The target is a glutaredoxin domain-containing protein from Spizellomyces.

Target sequence: MAARYTLYHHPTCSKSINALTHLQTRLQPTSFNAVIYTTTPPTAQTLKEVFALLPKTQLPTAVRPDECSEAERAQVQNGSVDDVVDVVMVDIVKRLQRPILVDWIAGKAAVGRPMDQILELLEENKE

Starting antibody Fv, numbered sequentially along each chain: VH: EVHLVESGGALVKPGGSLKLSCAASGFTISGYAMSWVRQTPDKRLEWVATIVGDYGNTYYPDSVKGQFTISRDNAKNTLYLQMSSLKSEDTAMYYCSIRKKEKDNYWGQGTSVTVSS VL: DVLMTQTPLSLPVSLGDQASISCKSSQSLLEGLIAQALEWYLQKPGQSPKLLVYKLSKRVSGVPDRFSGSGSGTDFTLKISRVEAEDLGTYYCFQRTYRSAAFGGGTKLEIK

The two are predicted to dock like this:
Amino acid sequence: MAARYTLYHHPTCSKSINALTHLQTRLQPTSFNAVIYTTTPPTAQTLKEVFALLPKTQLPTAVRPDECSEAERAQVQNGSVDDVVDVVMVDIVKRLQRPILVDWIAGKAAVGRPMDQILELLEENKE
Amino acid sequence: EVHLVESGGALVKPGGSLKLSCAASGFTISGYAMSWVRQTPDKRLEWVATIVGDYGNTYYPDSVKGQFTISRDNAKNTLYLQMSSLKSEDTAMYYCSIRKKEKDNYWGQGTSVTVSS
Amino acid sequence: DVLMTQTPLSLPVSLGDQASISCKSSQSLLEGLIAQALEWYLQKPGQSPKLLVYKLSKRVSGVPDRFSGSGSGTDFTLKISRVEAEDLGTYYCFQRTYRSAAFGGGTKLEIK
Repeated sequence: MAARYTLYHHPTCSKSINALTHLQTRLQPTSFNAVIYTTTPPTAQTLKEVFALLPKTQLPTAVRPDECSEAERAQVQNGSVDDVVDVVMVDIVKRLQRPILVDWIAGKAAVGRPMDQILELLEENKE
Repeated sequence: EVHLVESGGALVKPGGSLKLSCAASGFTISGYAMSWVRQTPDKRLEWVATIVGDYGNTYYPDSVKGQFTISRDNAKNTLYLQMSSLKSEDTAMYYCSIRKKEKDNYWGQGTSVTVSS
Repeated sequence: DVLMTQTPLSLPVSLGDQASISCKSSQSLLEGLIAQALEWYLQKPGQSPKLLVYKLSKRVSGVPDRFSGSGSGTDFTLKISRVEAEDLGTYYCFQRTYRSAAFGGGTKLEIK
């Protein structure tokens, strides 16, 4: 059952909970799924697809810097999509930033920090 | 106002190569989904390439994969289609298109490619 | 790749008739995605195709309410309740995702 949107979600993160609430308010339940990446992590291949849909300005923000070494933070800041995925996959539970929204029809993704980036993605499809 | 102008269509022999251009005006194309669509003489429409996102991810149907390459030059605000190993079935009017929002799918007027001996 | 099978290929009508055009997708595993972004285009002679209906059933501004799109699963329909002369031309269904797209084979709406 494919849905147009996927939210990569952390169930105890307030920003991720707020993003989920926005989806639930604006969309039919069949239009999105929430992937709890701490229990059901995406594969490296899926994450490469997701990160490649982010604006260049947002890719470095898809990684939690406090969970990374100085060398890893530099790799995230200056690296390719593959490099950033490699850093995250060392410990995806601790390292993946949340929330992340993907629109599989439009081919767009956003990191919800600030939340406006997710809201803008949702508003692009609003009537 | 979004405006797309295709160029570079020509008569080429089988096995030849051709590069099409799509010059965009009225907005900056960087990051938007852009596509090439062709219309064959029997009026069928066939999607042949898409480029999407800031990293320029490209996608093709199996029918042209390895034969066509979509690219864009954001500085020139121009989309390209490099075609190689052309066959008679590649004869078509080639359109570029850009999608800004769900309801905003803009098309050019097309450029004609004929592949014939 | 998803195939879109469109019927009929030619649809002769009298003005004022109801017209119905069918489109079926080959890929049931993507049916939720296709239905959320299913589109219909009209191409008049000498013009590029123009979007009429997007997101299955939403009419583009200026498209008369005699046009209605519907469907579910893999089966989709465009209906025109009372055909007018300006409606003549070739209709295409269209689906897309971030990495793929496909048109139906087309339906020529023409006068008997």

Every structure and binding verdict here comes from computation rather than measurement.

What happens when light-chain arginine 96 is mutated to serine? The mutation is predicted to diminish binding sharply, so the starting design remains the incumbent. In CDR-L3, the arginine rests against target Ile105, which serine hardly reaches. Light-chain Lys55 also loses its hydrogen bond to the backbone of target Asn125. The long side chain seems worth keeping, even with the like charge of target Arg4 nearby.

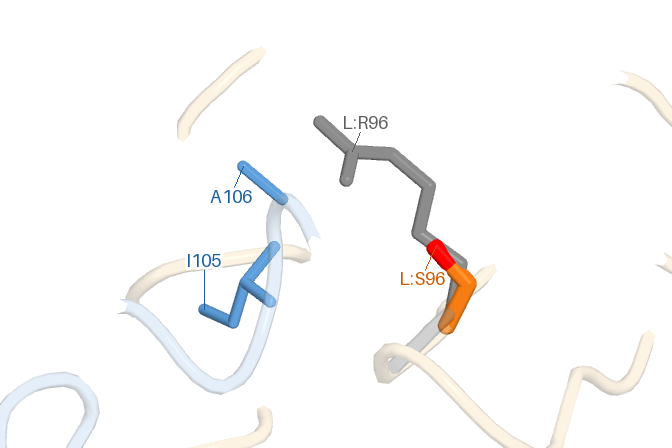
Light-chain arginine 96 (gray) to serine (orange), with target Ile105 and Ala106 in blue. Throughout, dashed lines are the polar contacts of just the one model drawn; only those that persist from model to model count as bonds in the text.

How does heavy-chain asparagine 57 to leucine fare? It is predicted to bind better and becomes the incumbent. The asparagine, in CDR-H2, only grazes target Ala52 and Leu53, while leucine settles against both. A nonpolar side chain is probably the better match for this greasy patch of helix.

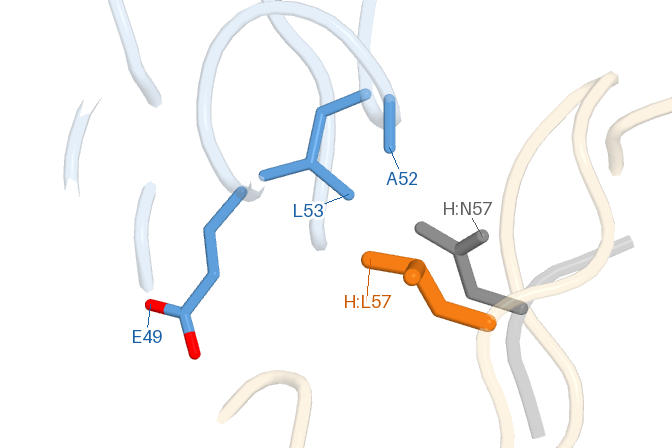
Heavy-chain asparagine 57 to leucine, with target Glu49, Ala52 and Leu53.

What about combining heavy-chain aspartate 54 to glutamate, light-chain arginine 96 to asparagine and light-chain arginine 99 to glycine? This variant comes out far behind in the prediction and is dropped. The glutamate preserves the aspartate's contacts with target Pro55 and Lys56. On the light-chain side, Gly99 gives up a salt bridge to target Glu49, and Asn96 loses the snug fit and backbone hydrogen bond that the incumbent's arginine has with target Ile105. The backbone hydrogen bonds from light-chain Tyr98 to target Trp104 and Ile105 also disappear. The light-chain mutations are the likelier cause, though neither is isolated.

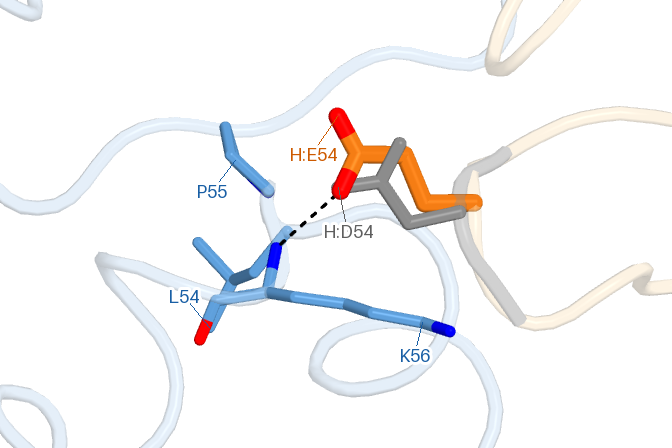
Heavy-chain aspartate 54 to glutamate, with target Leu54, Pro55 and Lys56.

Does light-chain glutamine 36 to glutamate make a difference? Predicted binding is about the same, and the incumbent stays. The glutamine, in CDR-L1, lies against target Ser31. Glutamate hydrogen-bonds to that serine and also contacts target Arg4. An acid beside an arginine looks attractive, but the added contacts bring no clear gain.

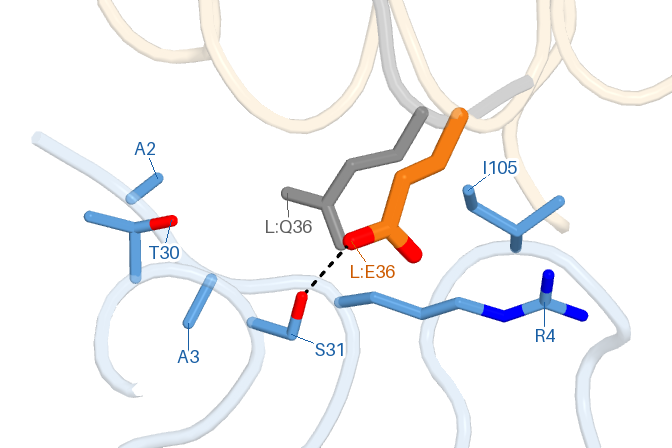
Light-chain glutamine 36 to glutamate, with target Arg4, Thr30 and Ser31.

What does heavy-chain tyrosine 55 to isoleucine do? The predicted effect is strongly negative, so tyrosine is retained. Its ring reaches from CDR-H2 to target Ala52, Lys56, Leu59 and Val81. Isoleucine keeps Ala52 and Lys56 but misses the others, and heavy-chain Val52 loses touch with target Gly107. Being hydrophobic is apparently not enough here without the ring's size and reach.

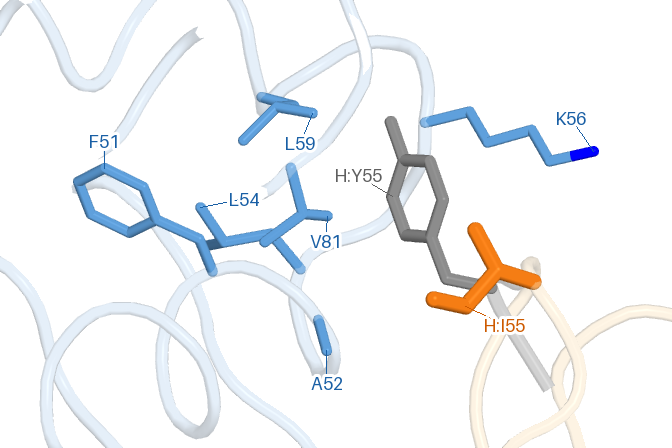
Heavy-chain tyrosine 55 to isoleucine, with target Ala52, Lys56, Leu59 and Val81.

What if heavy-chain aspartate 54 to glutamate comes with light-chain leucine 29 to tyrosine and light-chain tyrosine 98 to phenylalanine? The combination is predicted to boost binding, and all three mutations enter the incumbent. Heavy-chain Glu54 again keeps the aspartate's contacts, and light-chain position 29 has no stable contact before or after. Light-chain Phe98 lacks the hydroxyl that bonded to target Glu49, but now leans on that residue as well as target Leu53, Trp104 and Gly107, with its backbone hydrogen bonds intact.

Elsewhere, heavy-chain Tyr59 gains a hydrogen bond to target Glu49, and heavy-chain Lys103 replaces light-chain Lys58 against target Glu127, at the cost of a salt bridge. No single mutation can be credited with the gain.

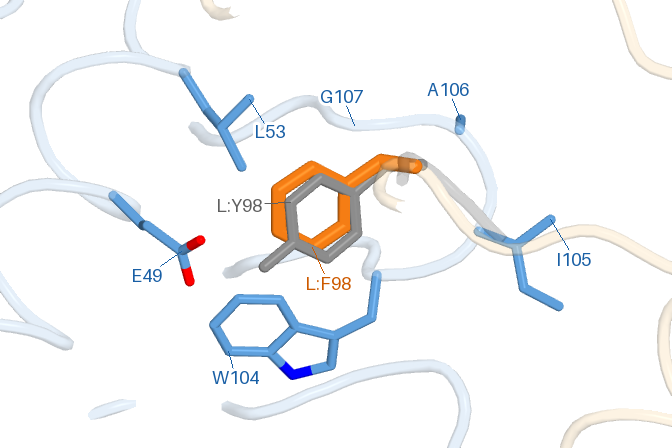
Light-chain tyrosine 98 to phenylalanine, with target Glu49, Leu53, Trp104 and Gly107.

How do heavy-chain lysine 100 to valine, light-chain glutamine 36 to glutamate and light-chain threonine 97 to leucine work together? They finish roughly level with the incumbent in the prediction and are not kept. Heavy-chain position 100 and light-chain position 97 only skim the target either way. Light-chain Glu36 again engages target Arg4 and Ser31, but light-chain Phe98 slips off target Glu49 and Leu53, and light-chain Lys55 loses its bond to target Asn125. Gains and losses may cancel.

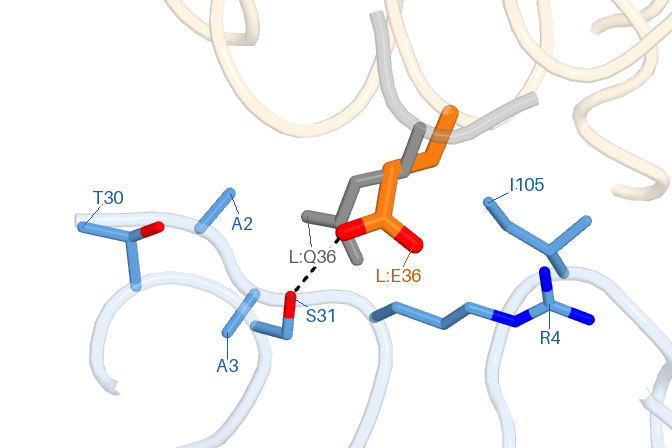
Light-chain glutamine 36 to glutamate, with target Arg4, Ser31 and Ile105.

What comes of heavy-chain leucine 57 to isoleucine, heavy-chain tyrosine 59 to threonine and light-chain phenylalanine 98 to aspartate? The variant is predicted to bind much worse and is discarded. It cannot be placed reliably on the target, so its contacts are unknown. In the incumbent, these residues together cover target Glu49, Ala52, Leu53, Trp104 and Gly107. Replacing a ring with an acid on a largely nonpolar surface, next to target Glu49, is a plausible problem, but the heavy-chain mutations may contribute too.

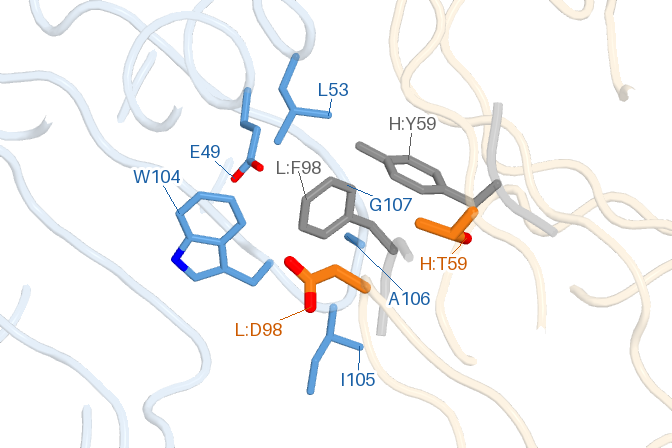
Light-chain phenylalanine 98 to aspartate and heavy-chain tyrosine 59 to threonine, with target Glu49, Leu53 and Trp104.

Does anything change with light-chain tyrosine 29 to glutamate? The predicted effect is about neutral, and tyrosine stays. It has no lasting contact with the target, and glutamate merely brushes target Met1 and Ala2. This position probably lies too far out for its chemistry to matter much.

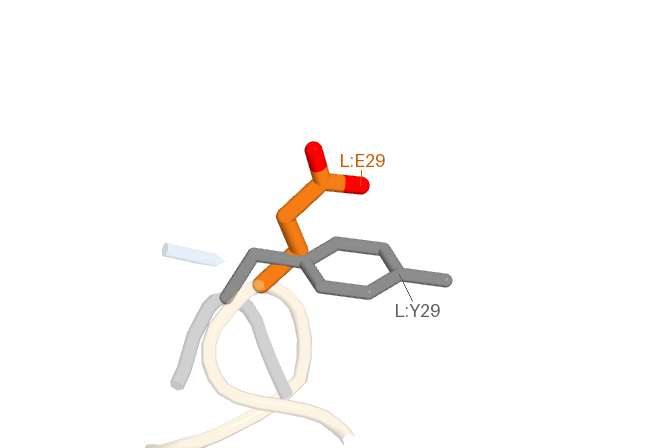
Light-chain tyrosine 29 to glutamate, with no target residue near enough to be drawn.

How about light-chain leucine 33 to isoleucine? It is predicted to be harmless but no real help, so the incumbent holds. Both side chains touch target Ala2 and Ile105, with isoleucine trading target Arg4 for Ala3. The site appears to accept either hydrophobic shape.

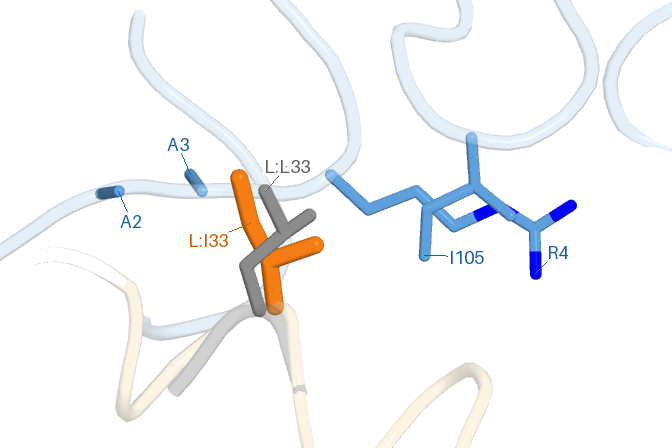
Light-chain leucine 33 to isoleucine, with target Ala2, Ala3, Arg4 and Ile105.

What happens when the light-chain mutations leucine 33 to isoleucine, glutamine 36 to glutamate and threonine 97 to leucine are combined? Predicted binding hardly moves, and none is carried forward. Light-chain Glu36 now forms a salt bridge with target Arg4, while light-chain Ile33 and Leu97 both sit against target Ile105. However, light-chain Phe98 loses contact with target Glu49 and Leu53, along with its backbone bond to target Trp104. Both variants containing Leu97 loosen this neighboring ring, which hints that the leucine disturbs the loop.

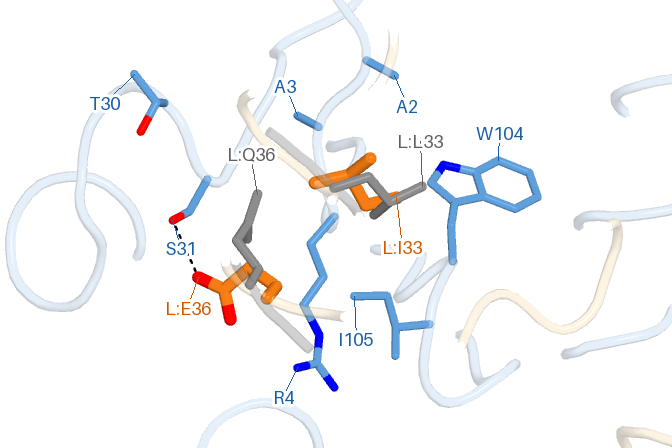
Light-chain leucine 33 to isoleucine and glutamine 36 to glutamate, with target Ala2, Arg4, Ser31 and Ile105.

What is the effect of heavy-chain tyrosine 59 to phenylalanine? The variant is predicted to bind about as well as the incumbent, which stays. Removing the hydroxyl removes the hydrogen bond to target Glu49 and leaves the ring without a steady partner. That bond apparently adds little, perhaps because water can take its place.

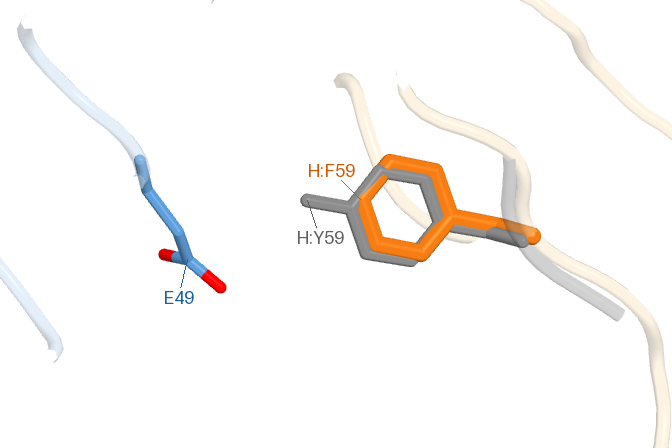
Heavy-chain tyrosine 59 to phenylalanine, with target Glu49.

Where do heavy-chain tyrosine 55 to isoleucine, heavy-chain lysine 100 to arginine and light-chain tyrosine 54 to phenylalanine lead? Together they are predicted to be very harmful, and they are dropped. Heavy-chain Ile55 reaches target Lys56 and Val81 but loses Ala52 and Leu59. Heavy-chain Arg100 grazes target Lys108 as the lysine does, and light-chain Phe54 preserves the contact with target Glu127. Since Ile55 is also damaging alone, it is the leading suspect.

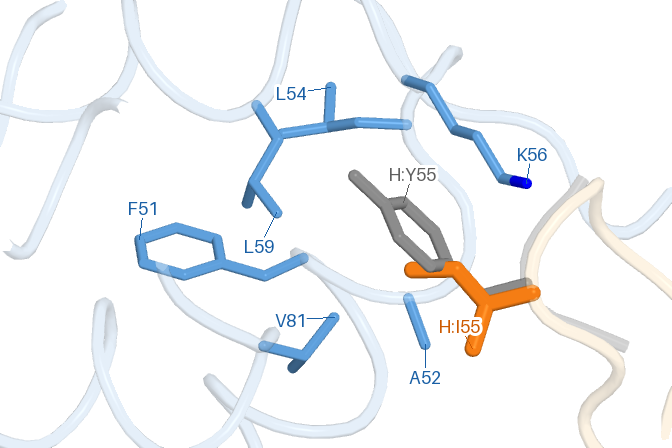
Heavy-chain tyrosine 55 to isoleucine, with target Ala52, Lys56, Leu59 and Val81.

How does light-chain tyrosine 54 to arginine compare? It comes out roughly even in the prediction and is not adopted. This framework tyrosine rests on target Glu127, whereas arginine only flits past target Asn125, Lys126 and Glu127. Heavy-chain Glu102 also loses contact with target Asn125. Close packing at the target's C-terminal end seems to count for little.

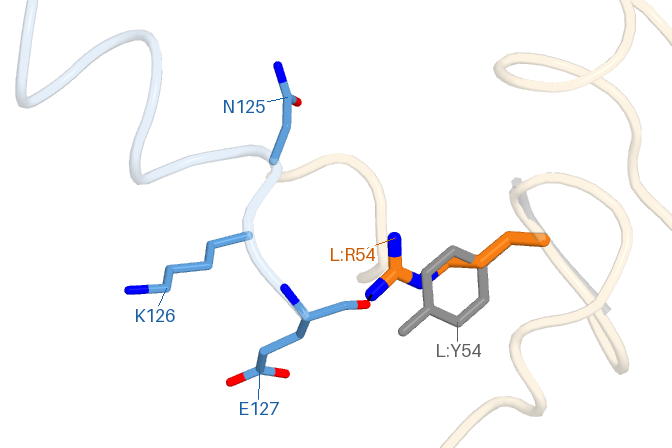
Light-chain tyrosine 54 to arginine, with target Asn125, Lys126 and Glu127.

The best design overall, predicted to bind better than the start, carries heavy-chain aspartate 54 to glutamate and asparagine 57 to leucine, plus light-chain leucine 29 to tyrosine and tyrosine 98 to phenylalanine. Its interface is modelled with confidence.

Final sequence: VH: EVHLVESGGALVKPGGSLKLSCAASGFTISGYAMSWVRQTPDKRLEWVATIVGEYGLTYYPDSVKGQFTISRDNAKNTLYLQMSSLKSEDTAMYYCSIRKKEKDNYWGQGTSVTVSS VL: DVLMTQTPLSLPVSLGDQASISCKSSQSYLEGLIAQALEWYLQKPGQSPKLLVYKLSKRVSGVPDRFSGSGSGTDFTLKISRVEAEDLGTYYCFQRTFRSAAFGGGTKLEIK

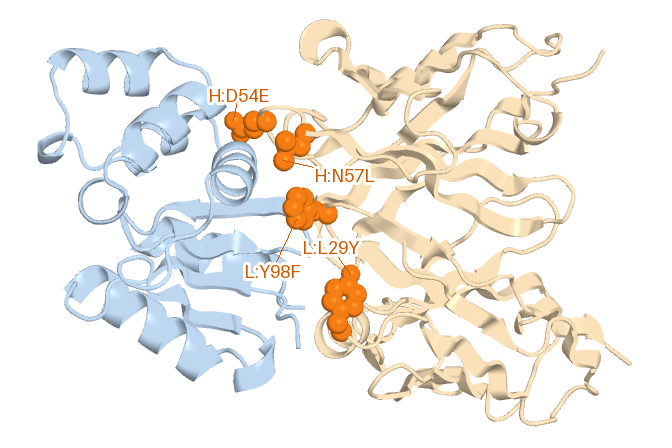
The final complex, with the target in pale blue, the binder in pale orange and the side chains that differ from the start as orange spheres.

So what does this target want? The predictions favor nonpolar coverage around target Ala52 and Leu53: a large aromatic at heavy-chain position 55 that reaches target Leu59, and leucine at heavy-chain position 57. They also favor a CDR-L3 held against target Trp104 and Ile105, with arginine at light-chain position 96 and, on less direct evidence, an aromatic at 98 with its backbone hydrogen bonds in place.

The mutations to avoid are those that shorten heavy-chain Tyr55 or light-chain Arg96. Aspartate at light-chain position 98 and glycine at 99 are suspect too, though each appears only in combination. Extra polar contacts to target Arg4 and Ser31 bring no clear predicted benefit, and light-chain positions 29, 33 and 54 tolerate the single mutations tried.